User: The target is an ATP-binding cassette domain-containing protein from Lactobacillus.

Target sequence: MDYVKDECQIKLNLGVILEQNYFPNSFSVQQIEKMLEKVYPCWDKKLYHNLIDEFDLPTNKPISNFSRGMLVKLNFAATLSHHPRLLIADEATSGLDPIVRREILSILKEYVNNNQMTVLLSSHILSDLEQVANYFIFMENGNILLKGSQGELLNHYAIKIEITDLPLKNIKYKLYQDNMAQYLVEVSQESVDYIDYASLEEIFLFLVKGVKIDERTSL

Starting minibinder: PTPDERRRLEELQRRVIDALQGPAGGISIDRAARLMAVLVEVHKGLMAGVDVDVAELERQFREILQ

This is the structural model for those sequences.
């Protein structure tokens, strides 16, 4: 109804998927729906049932019987079905086989591209996250190390071993690995047409393990 | 939220999740929904940086446990 629809659009609708399950272990898929219908005015029964069927989840058994992969699938079905404007997922794809993980990420990518859902993800499989997210936040020990759009991050940095022809101000981080120095280099749009841009995982490694290059402290 | 409010929200999060998981294994759908509604607001404060009324959430949690 239009009244309920307007109410949902007024409030921040947050989706949270954590590594650990926080739904009652004694509940079935059906009981979780009944609970969430009371929490979310814009609950989408059709989407929930379709996702439960697609994921082949039992509907009448307690989730205490579910495998880790089944719980992850349930979490995604439940969370997407209240149409969140902001989704926070903490290691949410852990425990999924690669085919199911790719399917979930494809569904999330469609939501990001078409529905203006904002997604904040933490995952040790960053290459998979590149397919779905349009904005990234890198955190370690509660601190934000880097944030930005996909384009801002993926088109700005390259990894170089040879830096003799590069301006020192473009060399941002040094990582010593396997008795070899590697450098995270900021790349201008004018200067490089065929550069091998760094992946998000590579950028994160330099931020966490590397040494920041400063002109006053350069080696 | 302030550092004190953040710490209180983190403690409340843990307590709400523990209550949802409950040792009895027989929490009612109505009670679970009330706990989940608190958890949603706690998550807004902790994860989305929304200003939330921490004292009110703590009061709601205590009422649900009665």
């Amino acid at each position: 109804m239009d009244y309920v629809k307007d109410e949902c659009q007024i409030k921040l609708n947050l989706g949270v998927i954590l590594e650990q399950n926080y739904f009652p272990n004694s509940f079935s898929v059906q009981q979780i729906e009944k609970m969430l219908e009371k929490v979310y005015p814009c609950w989408d029964k059709k989407l929930y049932h379709n996702l439960i069927d697609e994921f082949d989840l039992p509907t009448n058994k307690p989730i205490s019987n579910f495998s880790r992969g089944m719980l992850v699938k349930l979490n995604f079905a439940a969370t997407l079905s209240h149409h969140p404007r902001l989704l926070i997922a903490d290691e949410a794809t852990s425990g999924l086989d690669p085919i199911v993980r790719r399917e979930i990420l494809s569904i999330l990518k469609e939501y990001v591209n078409n529905n203006q859902m904002t997604v904040l993800l933490s995952s040790h499989i960053l290459s998979d996250l590149e397919q779905v997210a349009n904005y990234f936040i890198f955190m370690e020990n509660g601190n934000i190390l880097l944030k930005g759009s996909q384009g801002e991050l993926l088109n700005h940095y390259a990894i170089k071993i040879e830096i003799t022809d590069l301006p020192l101000k473009n060399i941002k981080y040094k990582l010593y690995q396997d008795n070899m120095a590697q450098y995270l280099v900021e790349v201008s749009q004018e200067s490089v047409d065929y550069i091998d841009y760094a992946s998000l995982e590579e950028i994160f490694l330099f931020l966490v393990k590397g040494v920041k290059i400063d002109e006053r402290t350069s080696l | 939220p302030t550092p004190d409010e953040r710490r209180r929200l983190e403690e409340l999060q843990r307590r709400v999740i523990d209550a949802l998981q409950g040792p009895a294994g027989g929490i009612s759908i109505d009670r679970a929904a009330r706990l989940m509604a608190v958890l949603v607001e706690v998550h807004k404060g902790l994860m989305a940086g929304v200003d939330v009324d921490v004292a009110e959430l703590e009061r709601q949690f205590r009422e649900i446990l009665q």

All structures and outcomes here are computed rather than measured.

The first step is Ala32Glu. Binder Ala32, in helix 2, rests against target Phe27 and Met35. What happens?

Expert: The modelled interaction gets much weaker, and no reliable complex emerges. This snug, nonpolar spot probably cannot accommodate a larger, charged side chain.

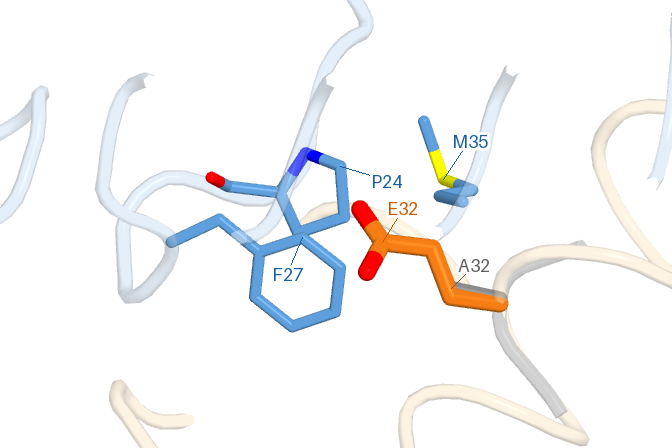
Ala32Glu overlaid on the earlier pose, with the old side chain gray, the new one orange, and target Pro24, Phe27 and Met35 blue. The close-ups each come from a single predicted structure, whose polar contacts are dashed; a bond that most other predictions lack is treated as absent in the text.

User: What about Gln21Leu/Met36Ser? Binder Gln21, in helix 1, hydrogen-bonds to target Asn21's backbone; Met36, in helix 2, touches target Tyr22, Phe23, Met35 and Val39.

Expert: This is a far poorer predicted binder, with no dependable placement. Losing the hydrogen bond, the hydrophobic filling or both could be responsible.

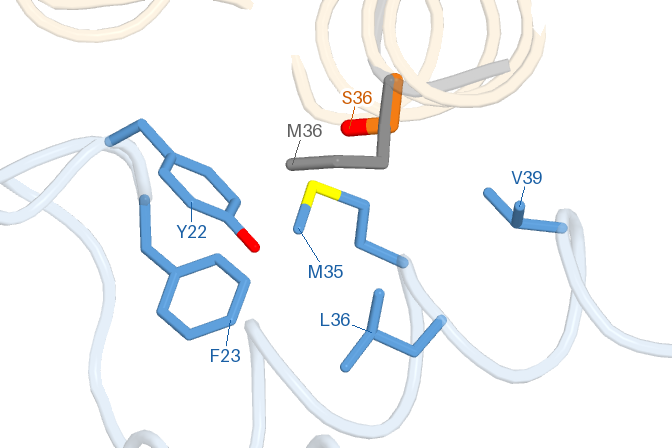
Met36Ser on the earlier pose, with target Tyr22, Phe23, Met35 and Val39.

User: And Leu20Pro? Binder Leu20, in helix 1, leans on target Pro24.

Expert: It underperforms badly in silico, leaving its contacts uncertain. Proline lacks a backbone amide hydrogen and likely distorts the helix.

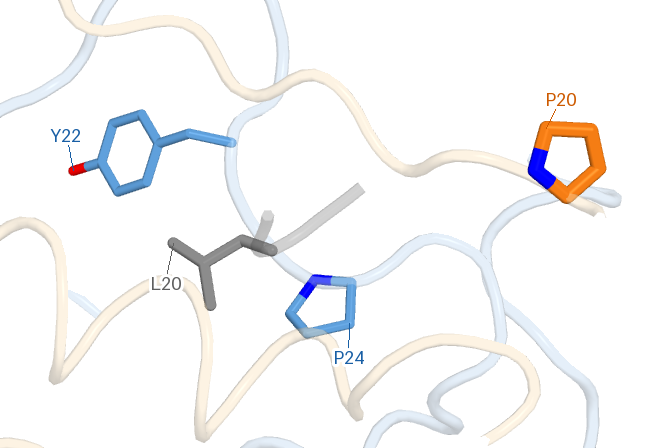
Leu20Pro on the earlier pose, beside target Tyr22 and Pro24.

User: Binder Val40, in helix 2, only grazes target Val39 and Tyr40. How does Val40Leu fare?

Expert: It is predicted to weaken binding greatly, and no convincing complex forms. Leucine may be too long, though the original light contacts don't explain the drop.

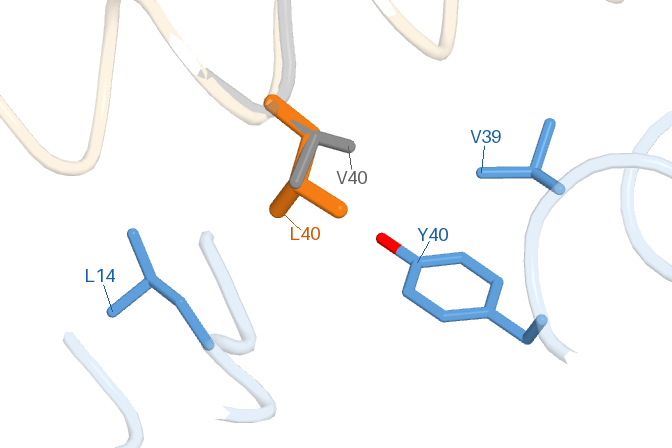
Val40Leu on the earlier pose, near target Leu14, Val39 and Tyr40.

User: Next is Ile29Arg/Leu39Glu, both in helix 2. Binder Ile29 touches target Phe27, Gln31, Lys34, Met35 and Lys38, while binder Leu39 meets target Tyr22.

Expert: The pair is predicted to be strongly deleterious, with no trustworthy placement. The target lysines may repel arginine, and glutamate may suit the aromatic ring poorly, but neither edit is isolated.

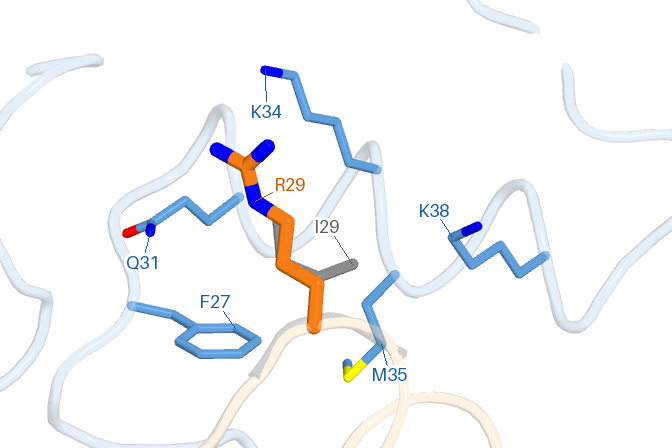
Ile29Arg on the earlier pose, among target Phe27, Gln31, Lys34, Met35 and Lys38.

User: What of Leu20Ser/Gly25Tyr? The leucine contacts target Pro24; Gly25, in the binder's loop, has no consistent partner.

Expert: Predicted binding falls sharply, and the arrangement is unresolved. Serine may sacrifice nonpolar contact, or the loop may need glycine's flexibility.

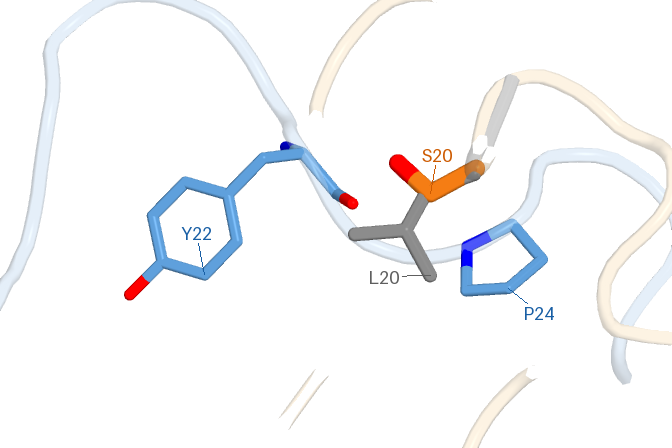
Leu20Ser on the earlier pose, beside target Tyr22 and Pro24.

User: What does Gln21Ala do alone, at the residue that hydrogen-bonds to target Asn21?

Expert: It makes a much poorer predicted binder that cannot be placed reliably. Alanine suits helices, so losing glutamine's reach and hydrogen bond is a likelier cause than a damaged fold.

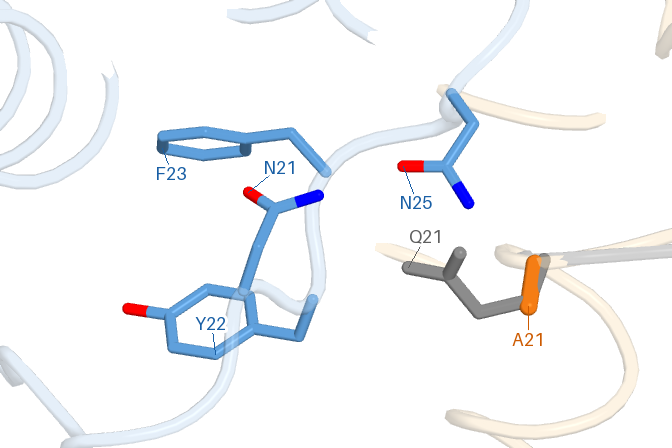
Gln21Ala on the earlier pose, with target Asn21, Tyr22, Phe23 and Asn25.

User: And Leu20Tyr/Met36Ala, where the old residues meet target Pro24 and the patch around Phe23, respectively?

Expert: The modelled interaction gets far weaker, with no clear geometry. Tyrosine could crowd its site, while alanine could leave a cavity.

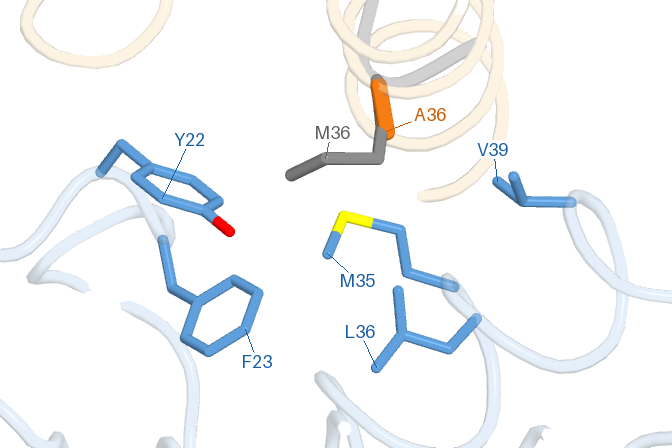
Met36Ala on the earlier pose, with target Tyr22, Phe23, Met35 and Val39.

User: How about Gln21Gly/Lys44Arg? The glutamine bonds to target Asn21; binder Lys44, in helix 2, hydrogen-bonds to target Leu12's backbone and touches target Leu14.

Expert: It underperforms severely in silico, yielding no credible complex. Losing glutamine may suffice, as Gln21Ala suggests, so this says little about arginine.

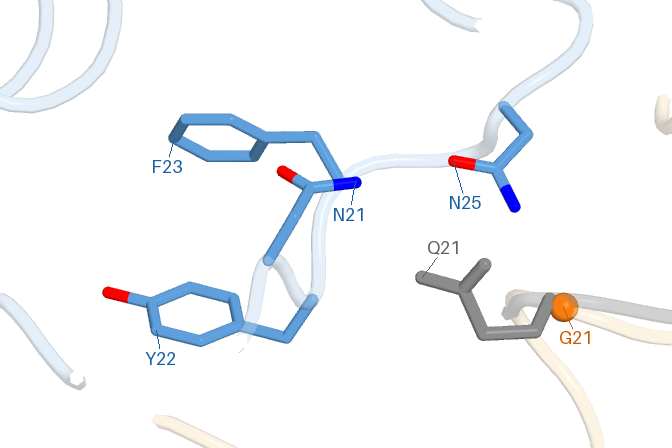
Gln21Gly on the earlier pose, with target Asn21, Tyr22, Phe23 and Asn25.

User: What about Leu20Val/Met36Val, again at the contacts with target Pro24 and the Phe23 patch?

Expert: It is predicted to be highly deleterious, and its placement is uncertain. Valine is hydrophobic, but its short, beta-branched shape may reach too little surface or destabilize the helices.

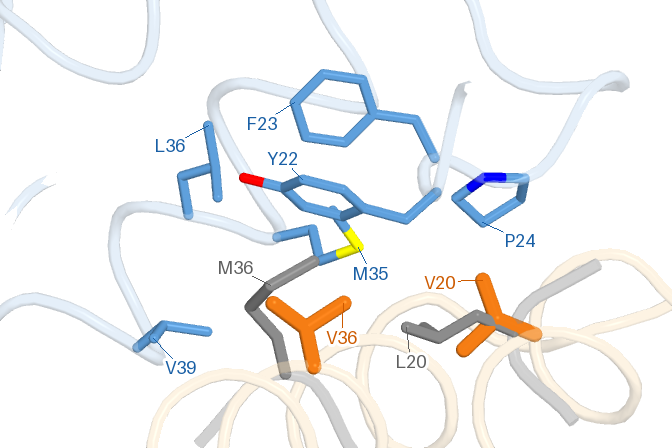
Leu20Val/Met36Val with target Tyr22, Phe23, Pro24, Met35 and Val39.

User: Ser28, in the binder's loop, just brushes target Phe27. What does Ser28Phe do?

Expert: Modelled binding weakens drastically, with no settled arrangement. That faint contact doesn't explain why. The starting design remains the incumbent.

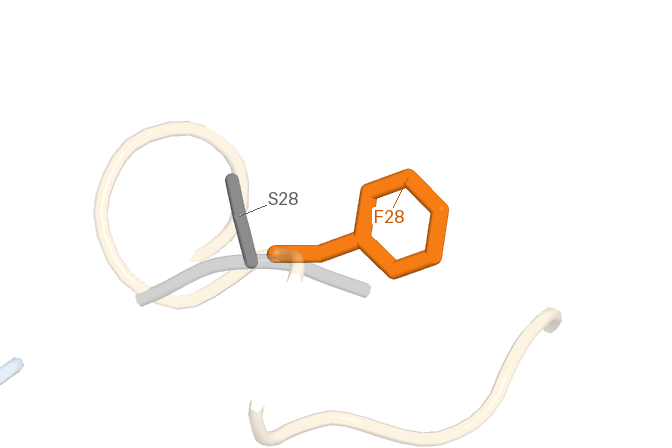
Ser28Phe on the earlier pose, with no target residue close enough to draw.

User: Next is Ala33Tyr/Lys44Val. Binder Ala33, in helix 2, touches target Lys38; binder Lys44 engages target Leu12 and Leu14.

Expert: This outperforms the incumbent in silico and replaces it. Tyrosine lies against target Lys38 and Val39, while valine loses the hydrogen bond and only skims target Leu14. The ring's added coverage may outweigh that loss, though the edits' effects aren't separated.

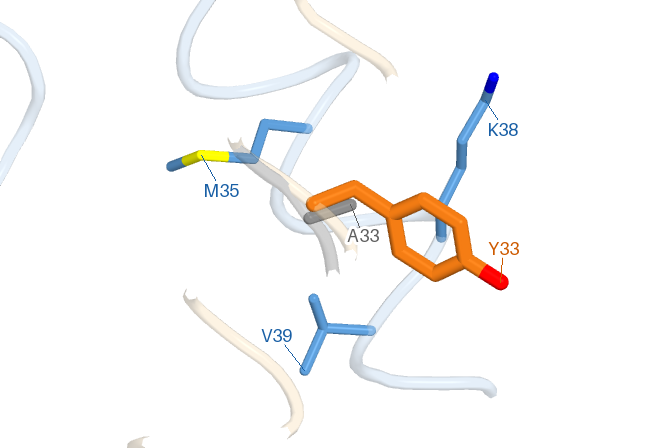
Ala33Tyr with target Met35, Lys38 and Val39.

User: From there, what does Val44Arg do to that glancing contact with target Leu14?

Expert: It is predicted to strengthen binding, so the incumbent now carries Tyr33 and Arg44. Arginine settles against target Leu14, probably because its long aliphatic stem reaches further than valine.

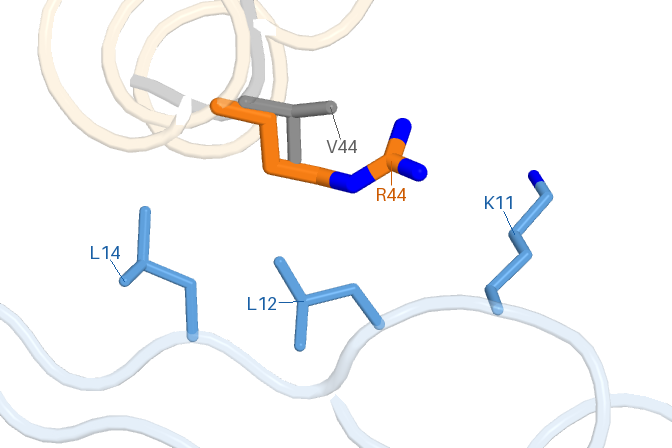
Val44Arg with target Lys11, Leu12 and Leu14.

User: And Ile27Tyr/Arg44Phe? Ile27, in the binder's loop, contacts target Pro24 and Phe27; the arginine meets target Leu14.

Expert: That is a far poorer predicted binder. Phenylalanine retains target Leu14, but tyrosine loses target Pro24 and hardly reaches Phe27. Target Tyr22 gains contact with binder Gln21 and loses binder His43, while binder Asp30 gains a salt bridge to target Lys38. Poorer loop packing is a plausible cause, though losing arginine may contribute.

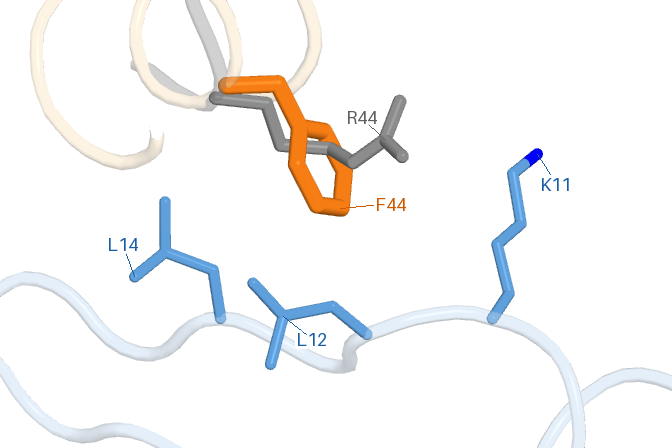
Arg44Phe with target Lys11, Leu12 and Leu14.

User: What about Leu20Tyr/Leu39Ile? These leucines touch target Pro24 and Tyr22, respectively.

Expert: The modelled interaction gets much weaker, with no reliable placement. Tyrosine's bulk or isoleucine's different branching may spoil the fit.

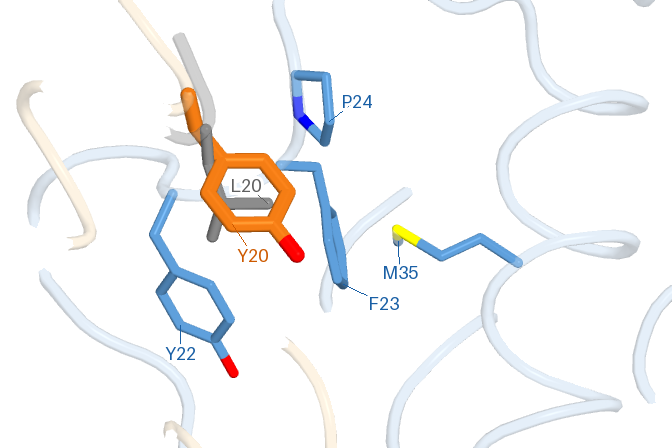
Leu20Tyr on the earlier pose, with target Tyr22, Phe23, Pro24 and Met35.

User: And Tyr33Asp/Leu39Val? The incumbent's Tyr33 covers target Met35, Lys38 and Val39; its Leu39 meets target Tyr22.

Expert: It underperforms greatly in silico. The binder shifts, and neither new residue keeps a consistent contact. Binder Leu20 also loses target Pro24, and binder Ile29 loses target Gln31 and Lys34. Removing nonpolar surface probably loosens the interface.

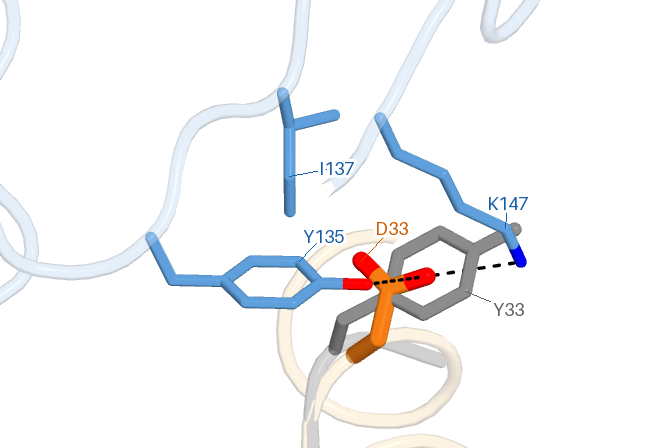
Tyr33Asp with the old binder overlaid on the new pose, near target Tyr135, Ile137 and Lys147.

User: How does Tyr33Asp/Val40Ile fare? The tyrosine covers the same patch, and the incumbent's Val40 rests on target Tyr40.

Expert: It is predicted to be strongly deleterious, with no dependable complex, so the incumbent stays. Aspartate may replace the ring poorly despite nearby target Lys38, or isoleucine may crowd its site, as suspected for Val40Leu.

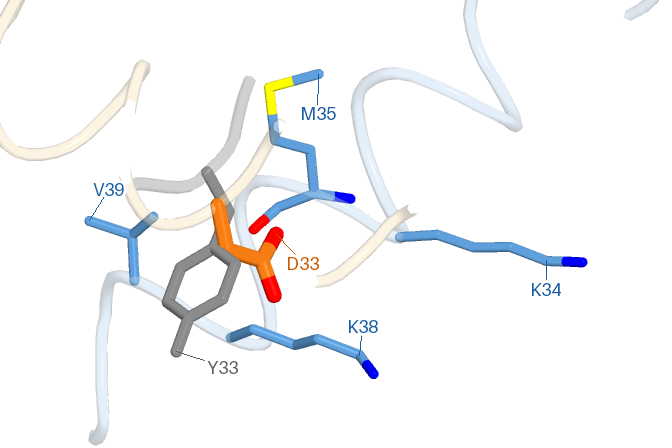
Tyr33Asp with target Lys34, Met35, Lys38 and Val39.

User: Which design is best overall?

Expert: The design carrying Ala33Tyr/Lys44Arg, a far better predicted binder than the start, with a confidently modelled interface.

Its sequence: PTPDERRRLEELQRRVIDALQGPAGGISIDRAYRLMAVLVEVHRGLMAGVDVDVAELERQFREILQ

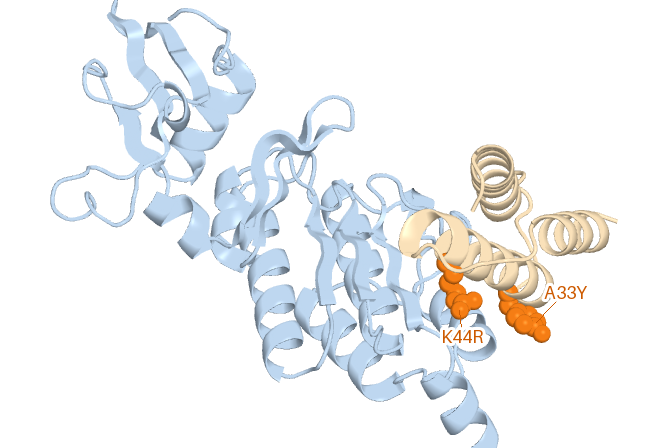
The whole complex, with the target pale blue, the binder pale orange and the Ala33Tyr/Lys44Arg side chains as orange spheres.

User: What does this target want from a binder?

Expert: The predictions favor a closely fitted, mostly nonpolar face. Binder Ile17, Leu20, Ile27 and Leu39 cover the target loop bearing Tyr22, Pro24 and Phe27. Binder Ile29, a small Ala32 and a long Met36 bridge that loop and the target helix around Met35, while binder Gln21 supplies a hydrogen bond to the target backbone.

They also favor tyrosine at binder position 33, over target Met35, Lys38 and Val39, and arginine over valine at 44, against target Leu14. Binder His43 and Met47 cover target Val16, but like Ile17 they go untested.

Single edits argue against glutamate at binder position 32, proline at 20, alanine at 21, leucine at 40 and phenylalanine at 28. Paired edits suggest, less firmly, avoiding shorter side chains at 36, charges at 29, 33 or 39, and other replacements for Leu20 or Ile27.